# Minibinder variants against Fas apoptotic inhibitory molecule 1

The target was Fas apoptotic inhibitory molecule 1, an animal protein named for its ability to protect cells from Fas-triggered death. The site considered here was a stretch of β-strands with exposed hydrophobic side chains, bordered by loops carrying both acidic and basic residues.

Target sequence: MTDLVAVWEIALSDGVHKVEFEHGTTSGKRVVYVDGKEIIRKDWMFKLVGKETFTVGETQAKATINIDAVSGFAYEYTLEINGKSLKKYMENRSRITNTWVLNLDGVDSRIVLEKDTMDVWYNGKRMETAGEFVDDGTETHFSVGDHDCCIKAVSSGKRREGIIHLLIVDEKEIPAMGE

The starting design was a helical minibinder of 94 residues: MSAEEIARRVEEASDQFVRDVPGVDPRFERARRRVVRRLKAAVANGEATLDTVRKDVETLIAPLLFLPQSVRKERVRAMRELQRLLDQFEEDNQ

A model of the two together, with the target as the first chain:
């Protein structure tokens, strides 16, 4: 990869994805790799600037690489996800998802809740869940191996904090990880 | 807005949602009514506070997230109305 000009990491609900971009500043060559797999190759482009759009991950996130000239001999490469800059996408995602990181039986584990769909992901795999309506909110139940897991949606009871989500694994509450 | 008034307005908004959404899960309906009853009882007994009212109203909002995408408009409208009522109550009683 002698023409590699950018590497981005994108946190999606199914996991962290790596996007690699090659650009030939004379040939206009463009090559895109997602998680090590080549998905776009153009060995020659008349235009040296522009956009490349592709999908990433099981969530089918729409990624766009922008190629812009900064000076006569330099280029800037930026990544957008679903029409937002990567920074804005990640900021918005942290508002509509919750992430928990824990160790289960020696395995580093990442559990993600998508608050708009109530989908739950464990280490990149969407989990089968069962929802229950209870007196203090809702419960979303799922299993990780032999572990009984539940995400509770409850009122914090505190002014301006709203509805919070708590992960319970084997009867123990797991602290949230902010993004 | 008084404690009695928010309990009445919340019940009306919650009932309106059920009228707007055909075929709502009976478990949702039972849980909803139990929470509304709890809120009204706390008001009637003089036990309602800003914190308990907020908890009960937000408890009515949380299960709306389990409803299918096909009723998204009705869900969003109900959530916004319940939140509006709570915001007004808290502002009036802070």
């Amino acid at each position: 990869m002698t023409d590699l000009v950018a590497v981005w990491e994108i946190a999606l609900s199914d996991g962290v994805h790596k996007v690699e971009f090659e650009h030939g500043t004379t040939s206009g060559k463009r090559v895109v790799y997602v998680d090590g797999k080549e998905i776009i190759r153009k060995d020659w482009m008349f235009k040296l600037v522009g956009k490349e759009t592709f999908t990433v991950g099981e969530t089918q996130a729409k990624a766009t690489i922008n190629i812009d000239a900064v000076s006569g001999f330099a280029y800037e490469y930026t990544l957008e996800i679903n029409g937002k800059s990567l920074k804005k996408y990640m900021e918005n995602r942290s508002r509509i998802t919750n992430t928990w990181v824990l160790n289960l039986d020696g395995v580093d584990s990442r559990i993600v809740l998508e608050k708009d769909t109530m989908d739950v992901w464990y280490n990149g795999k969407r989990m089968e869940t069962a929802g229950e309506f209870v007196d203090d909110g809702t419960e979303t139940h799922f299993s990780v191996g032999d572990h009984d897991c539940c995400i509770k949606a409850v009122s914090s009871g505190k002014r301006r904090e709203g509805i919070i989500h708590l992960l319970i694994v084997d009867e123990k509450e797991i602290p949230a990880m902010g993004e | 807005m008084s404690a009695e008034e928010i309990a009445r307005r919340v019940e009306e908004a919650s009932d309106q949602f059920v009228r707007d959404v055909p075929g709502v899960d009976p478990r949702f309906e039972r849980a909803r009514r139990r929470v509304v009853r709890r809120l009204k009882a706390a008001v009637a007994n003089g036990e309602a506070t800003l914190d308990t009212v907020r908890k009960d109203v937000e408890t009515l909002i949380a299960p709306l997230l389990f409803l299918p995408q096909s009723v998204r408009k009705e869900r969003v409208r109900a959530m916004r109305e319940l939140q509006r009522l709570l915001d007004q109550f808290e502002e009036d009683n802070q």

No binding measurements went into this account, and every structure and outcome was predicted. A script chose the mutations, and each variant was made from, and compared with, the best design so far, called the baseline. Mutations always refer to the binder, and target residues are identified as such.

## E90I

This mutation replaced an acidic residue in helix 4 with a branched hydrophobic one. The starting design could not be placed reliably on the target, so E90 had no assignable partners. With E90I, the prediction was that the binder might well bind the target less avidly. The variant's placement was also uncertain, leaving no contacts to explain the loss, and the mutation was dropped.

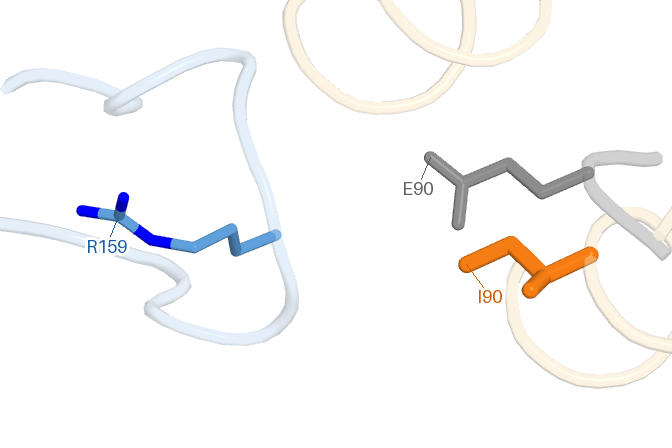
E90I is shown near target R159, with the old side chain in gray, the new one in orange and the target residue in blue. The close-ups each come from a single predicted structure, whose polar contacts are dashed; only those that persist from model to model count as bonds in the text.

## A31I + K55L + E58W + F66Y

A31 in helix 2 became isoleucine, while helix 3 exchanged two charged residues for hydrophobic ones and gained a hydroxyl at position 66. None of the original residues had dependable contacts. Against the baseline, the combination was predicted to give a poorer binder. The added hydrophobic surface produced no clear binding mode, and no single mutation could be blamed.

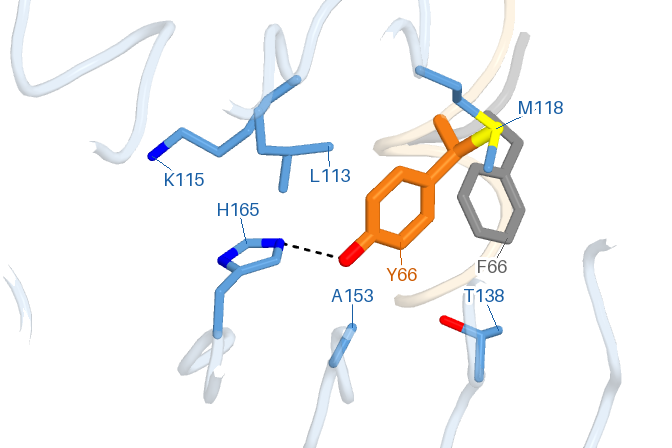
F66Y is shown among target residues including K115, M118 and T138, with the old binder laid onto the new pose.

## A31R

Here the small helix 2 alanine, whose partners were unknown, became a long, positively charged arginine. The computed verdict on A31R was that it probably made a worse binder. The arginine could not be located against the target with any certainty. The position may tolerate bulk or charge poorly, although no contacts supported that inference.

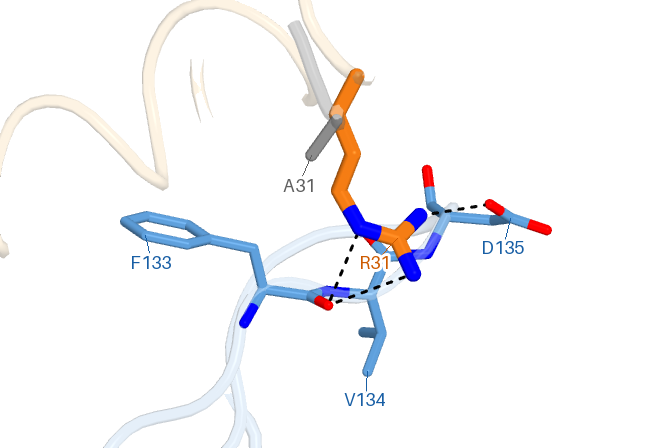
A31R is shown beside target F133, V134 and D135.

## P22E + E58D + T59I + Q94D

This variant put acids at loop positions 22 and 94, and in helix 3 it shortened E58 and made T59 hydrophobic. What those residues had touched was unresolved. The binder with these mutations was expected to bind the target less avidly than the baseline. Its orientation remained uncertain, so the cause could not be traced, and the starting design stayed in place.

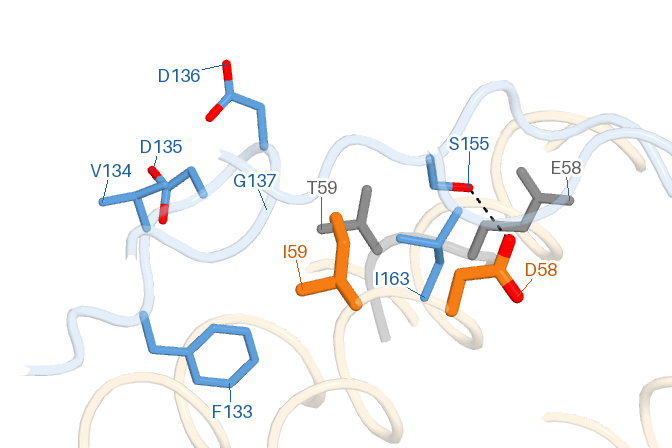
E58D and T59I are shown with target F133 through G137, S155 and I163.

## A31V

Valine added a small, branched hydrophobic group at helix 2 position 31, where alanine had no established contact. For binding to the target, A31V was predicted to be neutral. It yielded no trustworthy interface and was not retained. Together with A31R, it suggested that this position accepted a modest increase in size more readily than a long, charged side chain.

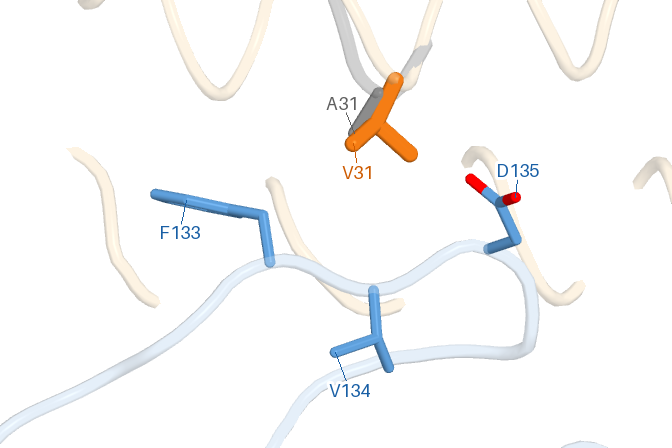
A31V is shown next to target F133, V134 and D135.

## D25V

D25, a loop residue with no defined target partner, was replaced by valine. Taken alone, the D25V variant was modelled as likely to bind less tightly than the baseline. No reliable contacts emerged for the valine. Aspartate just ahead of a helix often stabilizes its first turn, so one possible cause lay within the binder, at the start of helix 2.

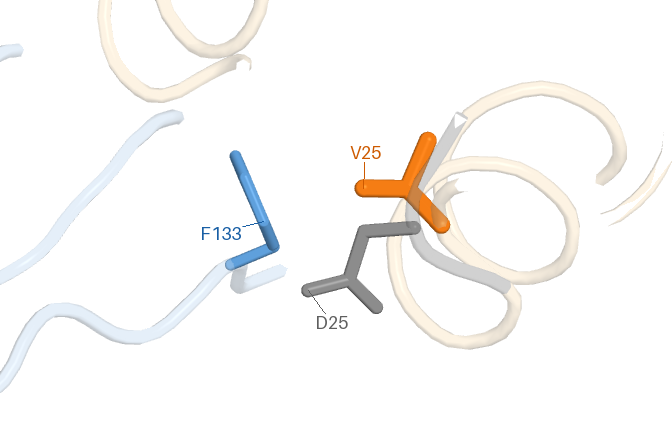
D25V is shown with target F133.

## V35L

This mutation lengthened a hydrophobic side chain in helix 2 whose relation to the target was undetermined. With V35L, the prediction was that the binder might well bind just as before. Leucine generally suits a helix better than valine, but the exchange did not settle the binder onto the target and was not carried forward.

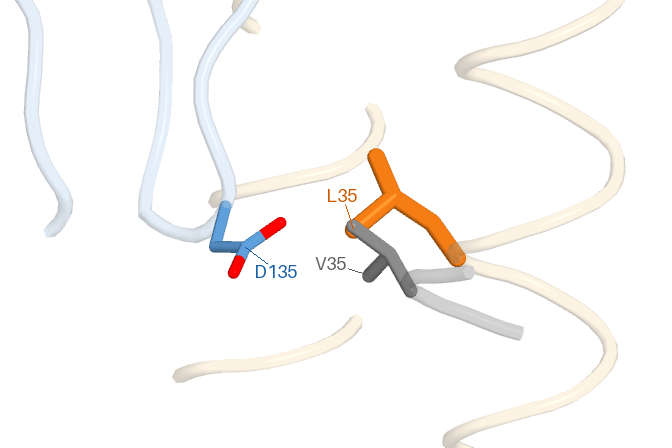
V35L is shown with target D135.

## R54E

R54E reversed a charge in helix 3, at a position with no assignable contacts in the starting design. Against the baseline, it was predicted to leave a poorer binder. The complex was again too uncertain to show whether a favorable interaction had been lost or a repulsion introduced. Arginine was kept.

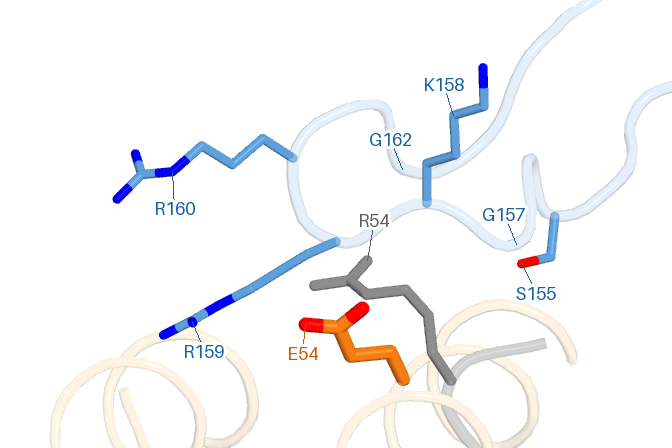
R54E is shown with target residues including G157, K158, R159 and R160.

## D51Q + K55S + E58N + Q94E

Three charged residues in helix 3 became neutral and polar, and the terminal glutamine became an acid. Their earlier contacts could not be read. The predictions marked this set as probably a worse binder. With no credible docking arrangement and several mutations at once, the result had no structural explanation, and the set was discarded.

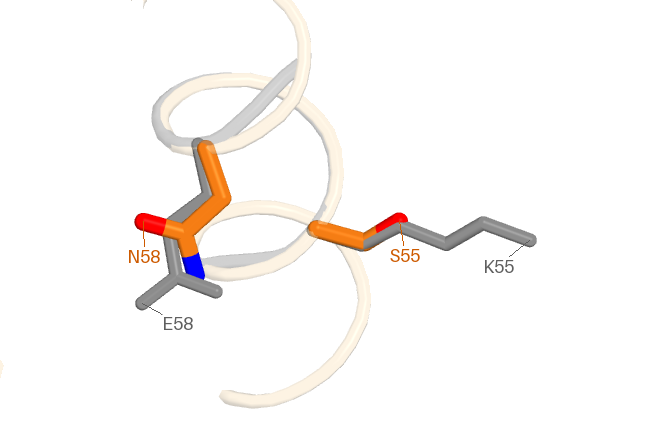
E58N and K55S are shown with the old binder laid onto the new pose and no target residue close enough to draw.

## R38Y + T59R + R75V + E90W

This variant removed arginines from helices 2 and 4, added one to helix 3, and placed a tryptophan near the C-terminus. None of the replaced residues had a known partner. The resulting binder was expected to bind less avidly than the baseline. Redistributing charge and adding aromatic rings left its placement unresolved, and the individual effects could not be separated.

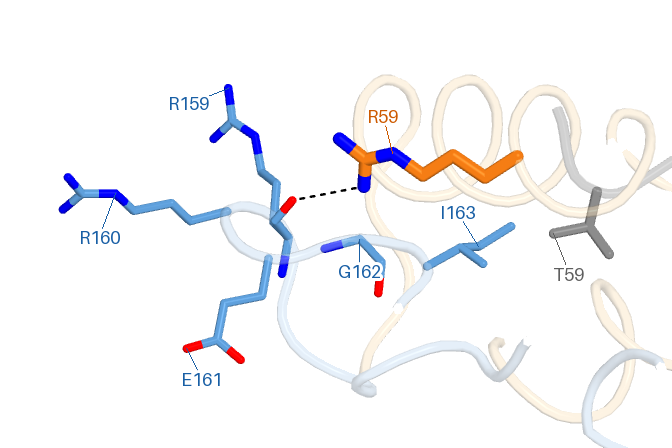
T59R is shown with target R159 through I163, with the old binder superposed on the new pose.

## R27G + R34K + E58K + F66Y

Two helix 2 arginines became glycine and lysine, while helix 3 received a charge reversal and a tyrosine. The original side chains had no firm target contacts. For binding, the combination was predicted to be detrimental. Glycine may have loosened helix 2, but the variant gave no dependable interface, and any of the other mutations could have contributed.

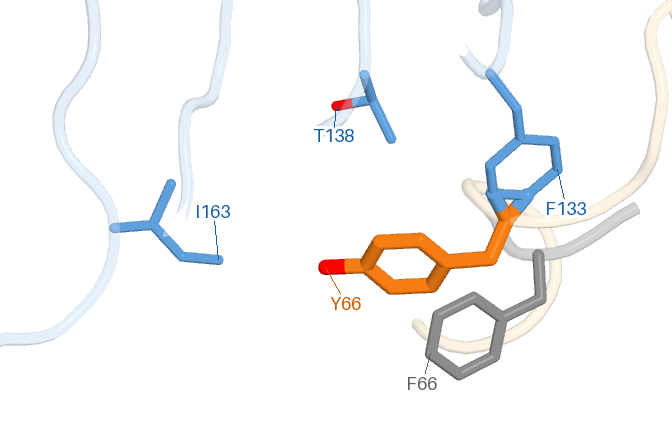
F66Y is shown with target F133, T138 and I163, with the old binder overlaid on the new pose.

## R38H + E58P + R75E + Q94M

These mutations fell in helices 2, 3 and 4 and at the chain's end, all at positions with undetermined contacts. Taken as a whole, the variant was modelled as likely to bind less tightly than the baseline. Its position on the target was unclear as well. Proline lacks the backbone NH needed for helical hydrogen bonding and may have disturbed helix 3, although its effect was not isolated. The starting design remained the baseline.

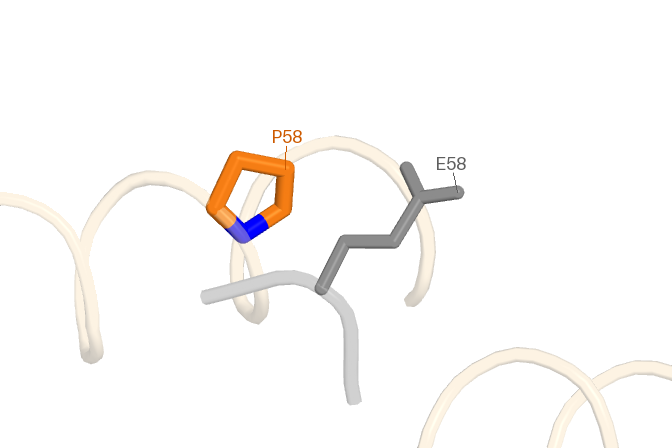
E58P is shown with the old binder laid onto the new pose and no target residue within drawing distance.

## P63Q

Glutamine replaced a proline in helix 3 that had no assignable target partner. With P63Q, the prediction was that the binder might well bind the target far more avidly, and this variant became the baseline.

The binder now took up a well-defined position. Q63 rested against target F133 and G137 and formed a hydrogen bond to the backbone of target V134. Two effects plausibly worked together: removing proline may have let helix 3 adopt a more regular shape, and the glutamine amide supplied a partner for exposed backbone where a target strand runs into a loop. No other replacement was tried here, so the two could not be told apart.

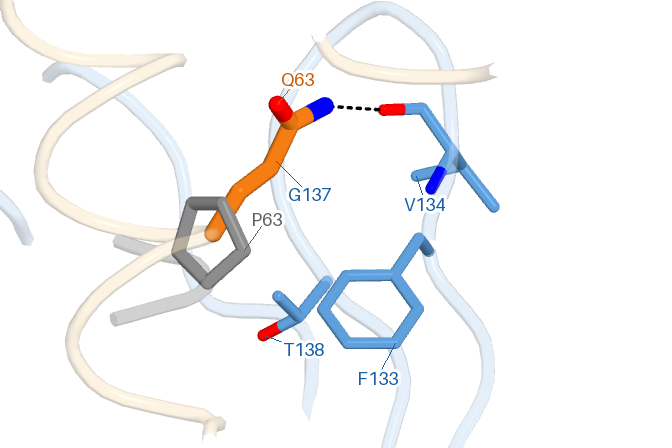
P63Q is shown with target F133, V134, G137 and T138.

## D51P

D51, near the start of helix 3, only grazed target G157 before being changed to proline. Against the P63Q baseline, D51P was predicted to leave binding essentially unchanged. P51 made no persistent target contact, while binder R54 gained a hydrogen bond to the backbone of target G157. Proline is usually tolerated in the first turn of a helix, and the aspartate had little contact to lose, which may explain the result. The mutation was not kept.

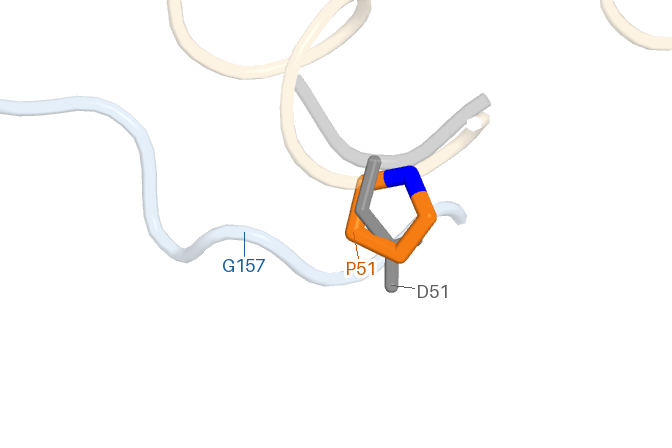
D51P is shown beside target G157.

## R75A

R75 in helix 4 made only marginal contact with target D116, and this mutation trimmed it to alanine. The computed verdict was that R75A probably made a better binder, and it joined P63Q in the baseline.

A75 had no lasting contact with the target, so direct interactions did not explain the gain. The arginine had shown no salt bridge despite the nearby acid. Replacing it with a small, helix-favoring residue may have removed a flexible side chain that contributed little at the rim of the interface.

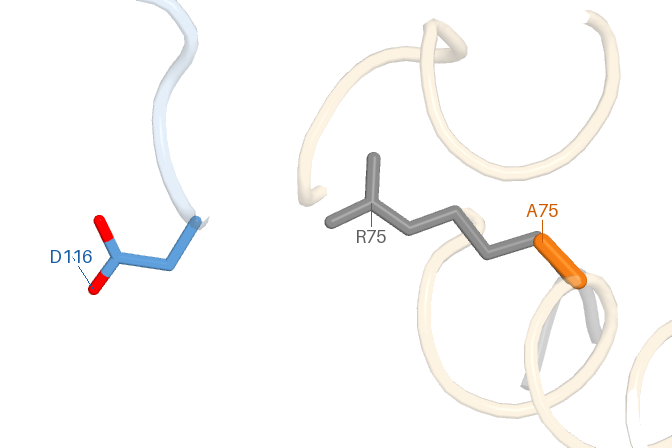
R75A is shown with target D116.

## A62I

A62 in helix 3 lay against target I163, and isoleucine enlarged this hydrophobic side chain. The binder with A62I was expected to bind about as avidly as the baseline. I62 kept the contact with target I163 and also reached target G137, T138, A153 and V154. There was evidently room for it, but the wider contact brought no clear benefit, perhaps because isoleucine favors a helix less than alanine does. The baseline did not change.

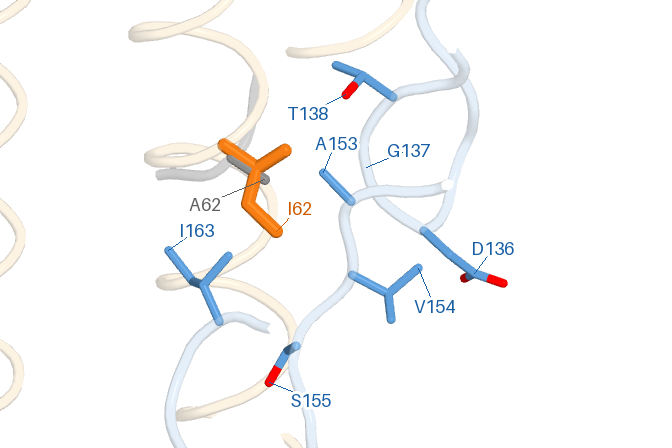
A62I is shown among target residues including G137, T138, A153, V154 and I163.

## D51E + K55R + A62I + L65N

All of these mutations lay along helix 3. In the baseline, D51 brushed target G157, K55 leaned on target S155, A62 met target I163, and L65 had no consistent partner. For binding to the target, the combination was predicted to be beneficial, and it became the baseline.

E51 now sat against target G157. R55 formed hydrogen bonds to the backbone of target S155 and S156 while lying along target S155 and G157. I62 covered the same patch as it had alone, and N65 formed a hydrogen bond to the backbone of target K115. Elsewhere, binder R54 gained contact with target G157 but came close to the like charge of target R159. Binder R27 lost its packing against target F133, and Q63 no longer packed against target G137.

Longer side chains at 51 and 55 and an amide at 65 plausibly let the helix engage loops on both sides of the site. Since A62I alone had been neutral, the gain probably required at least one of the other mutations, but none could be credited individually.

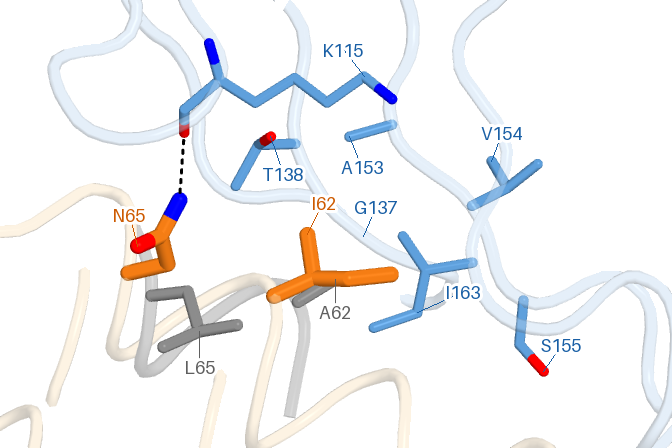
A62I and L65N are shown with target residues including K115, T138, A153 and I163.

## D51E + K55R + A62I + P63Q + L65N + R75A

The best design overall carried these six mutations. It was predicted to bind far better than the starting design, and its interface was modelled with confidence.

Final sequence: MSAEEIARRVEEASDQFVRDVPGVDPRFERARRRVVRRLKAAVANGEATLETVRRDVETLIIQLNFLPQSVRKEAVRAMRELQRLLDQFEEDNQ

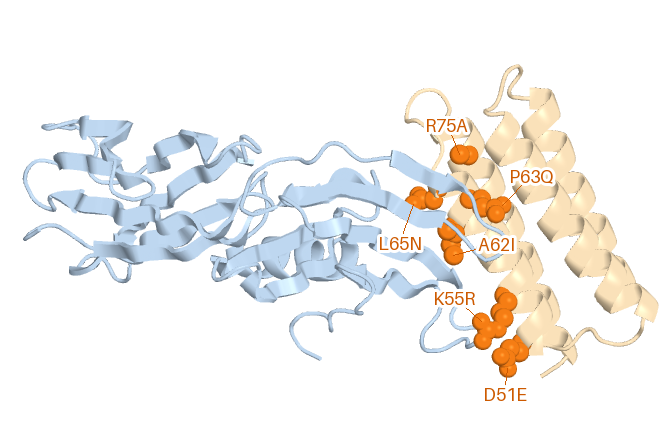
The whole final complex is shown with the target in pale blue, the binder in pale orange and the side chains that differ from the start as orange spheres.

## What the predictions favored

The predictions favored a binder that laid helix 3 across the target strands, with hydrophobic side chains at the center and polar ones reaching exposed backbone. The clearest single preference was for glutamine over proline at position 63, where the amide bonded to the backbone of target V134. Alanine was also preferred to arginine at peripheral position 75.

Target F133 was the focus of the packing, contacted by binder F28, Q63, F66 and L67. F66 also reached target M118, G131 and T138, while I62 covered the patch around target A153 and I163. The model thus supported aromatic or aliphatic residues at 28, 66 and 67, although none was varied alone. At 62, alanine and isoleucine fared alike when compared directly.

Around this center, the modelled interface used polar side chains. In helix 2, R34 formed a salt bridge with target D135, R38 bonded to that residue's backbone, and R27 bonded to the backbone of target G131. In helix 3, E51, R54 and R55 lined the loop around target G157, T59 met target D136, and N65 reached the backbone of target K115. E58 formed a hydrogen bond to target S155 and lay against target G162 and I163.

The predictions argued most strongly against proline at 63, although proline was tolerated at 51. They also disfavored A31R, D25V, E90I and R54E, the last a caution against reversing a charge merely because the target loop is basic. Every variant that replaced E58 fared worse, always alongside other mutations. These losses all arose before the binder had a defined position, so they gave only tentative support for keeping a small residue at 31, arginine at 54, and the acids at 25, 58 and 90.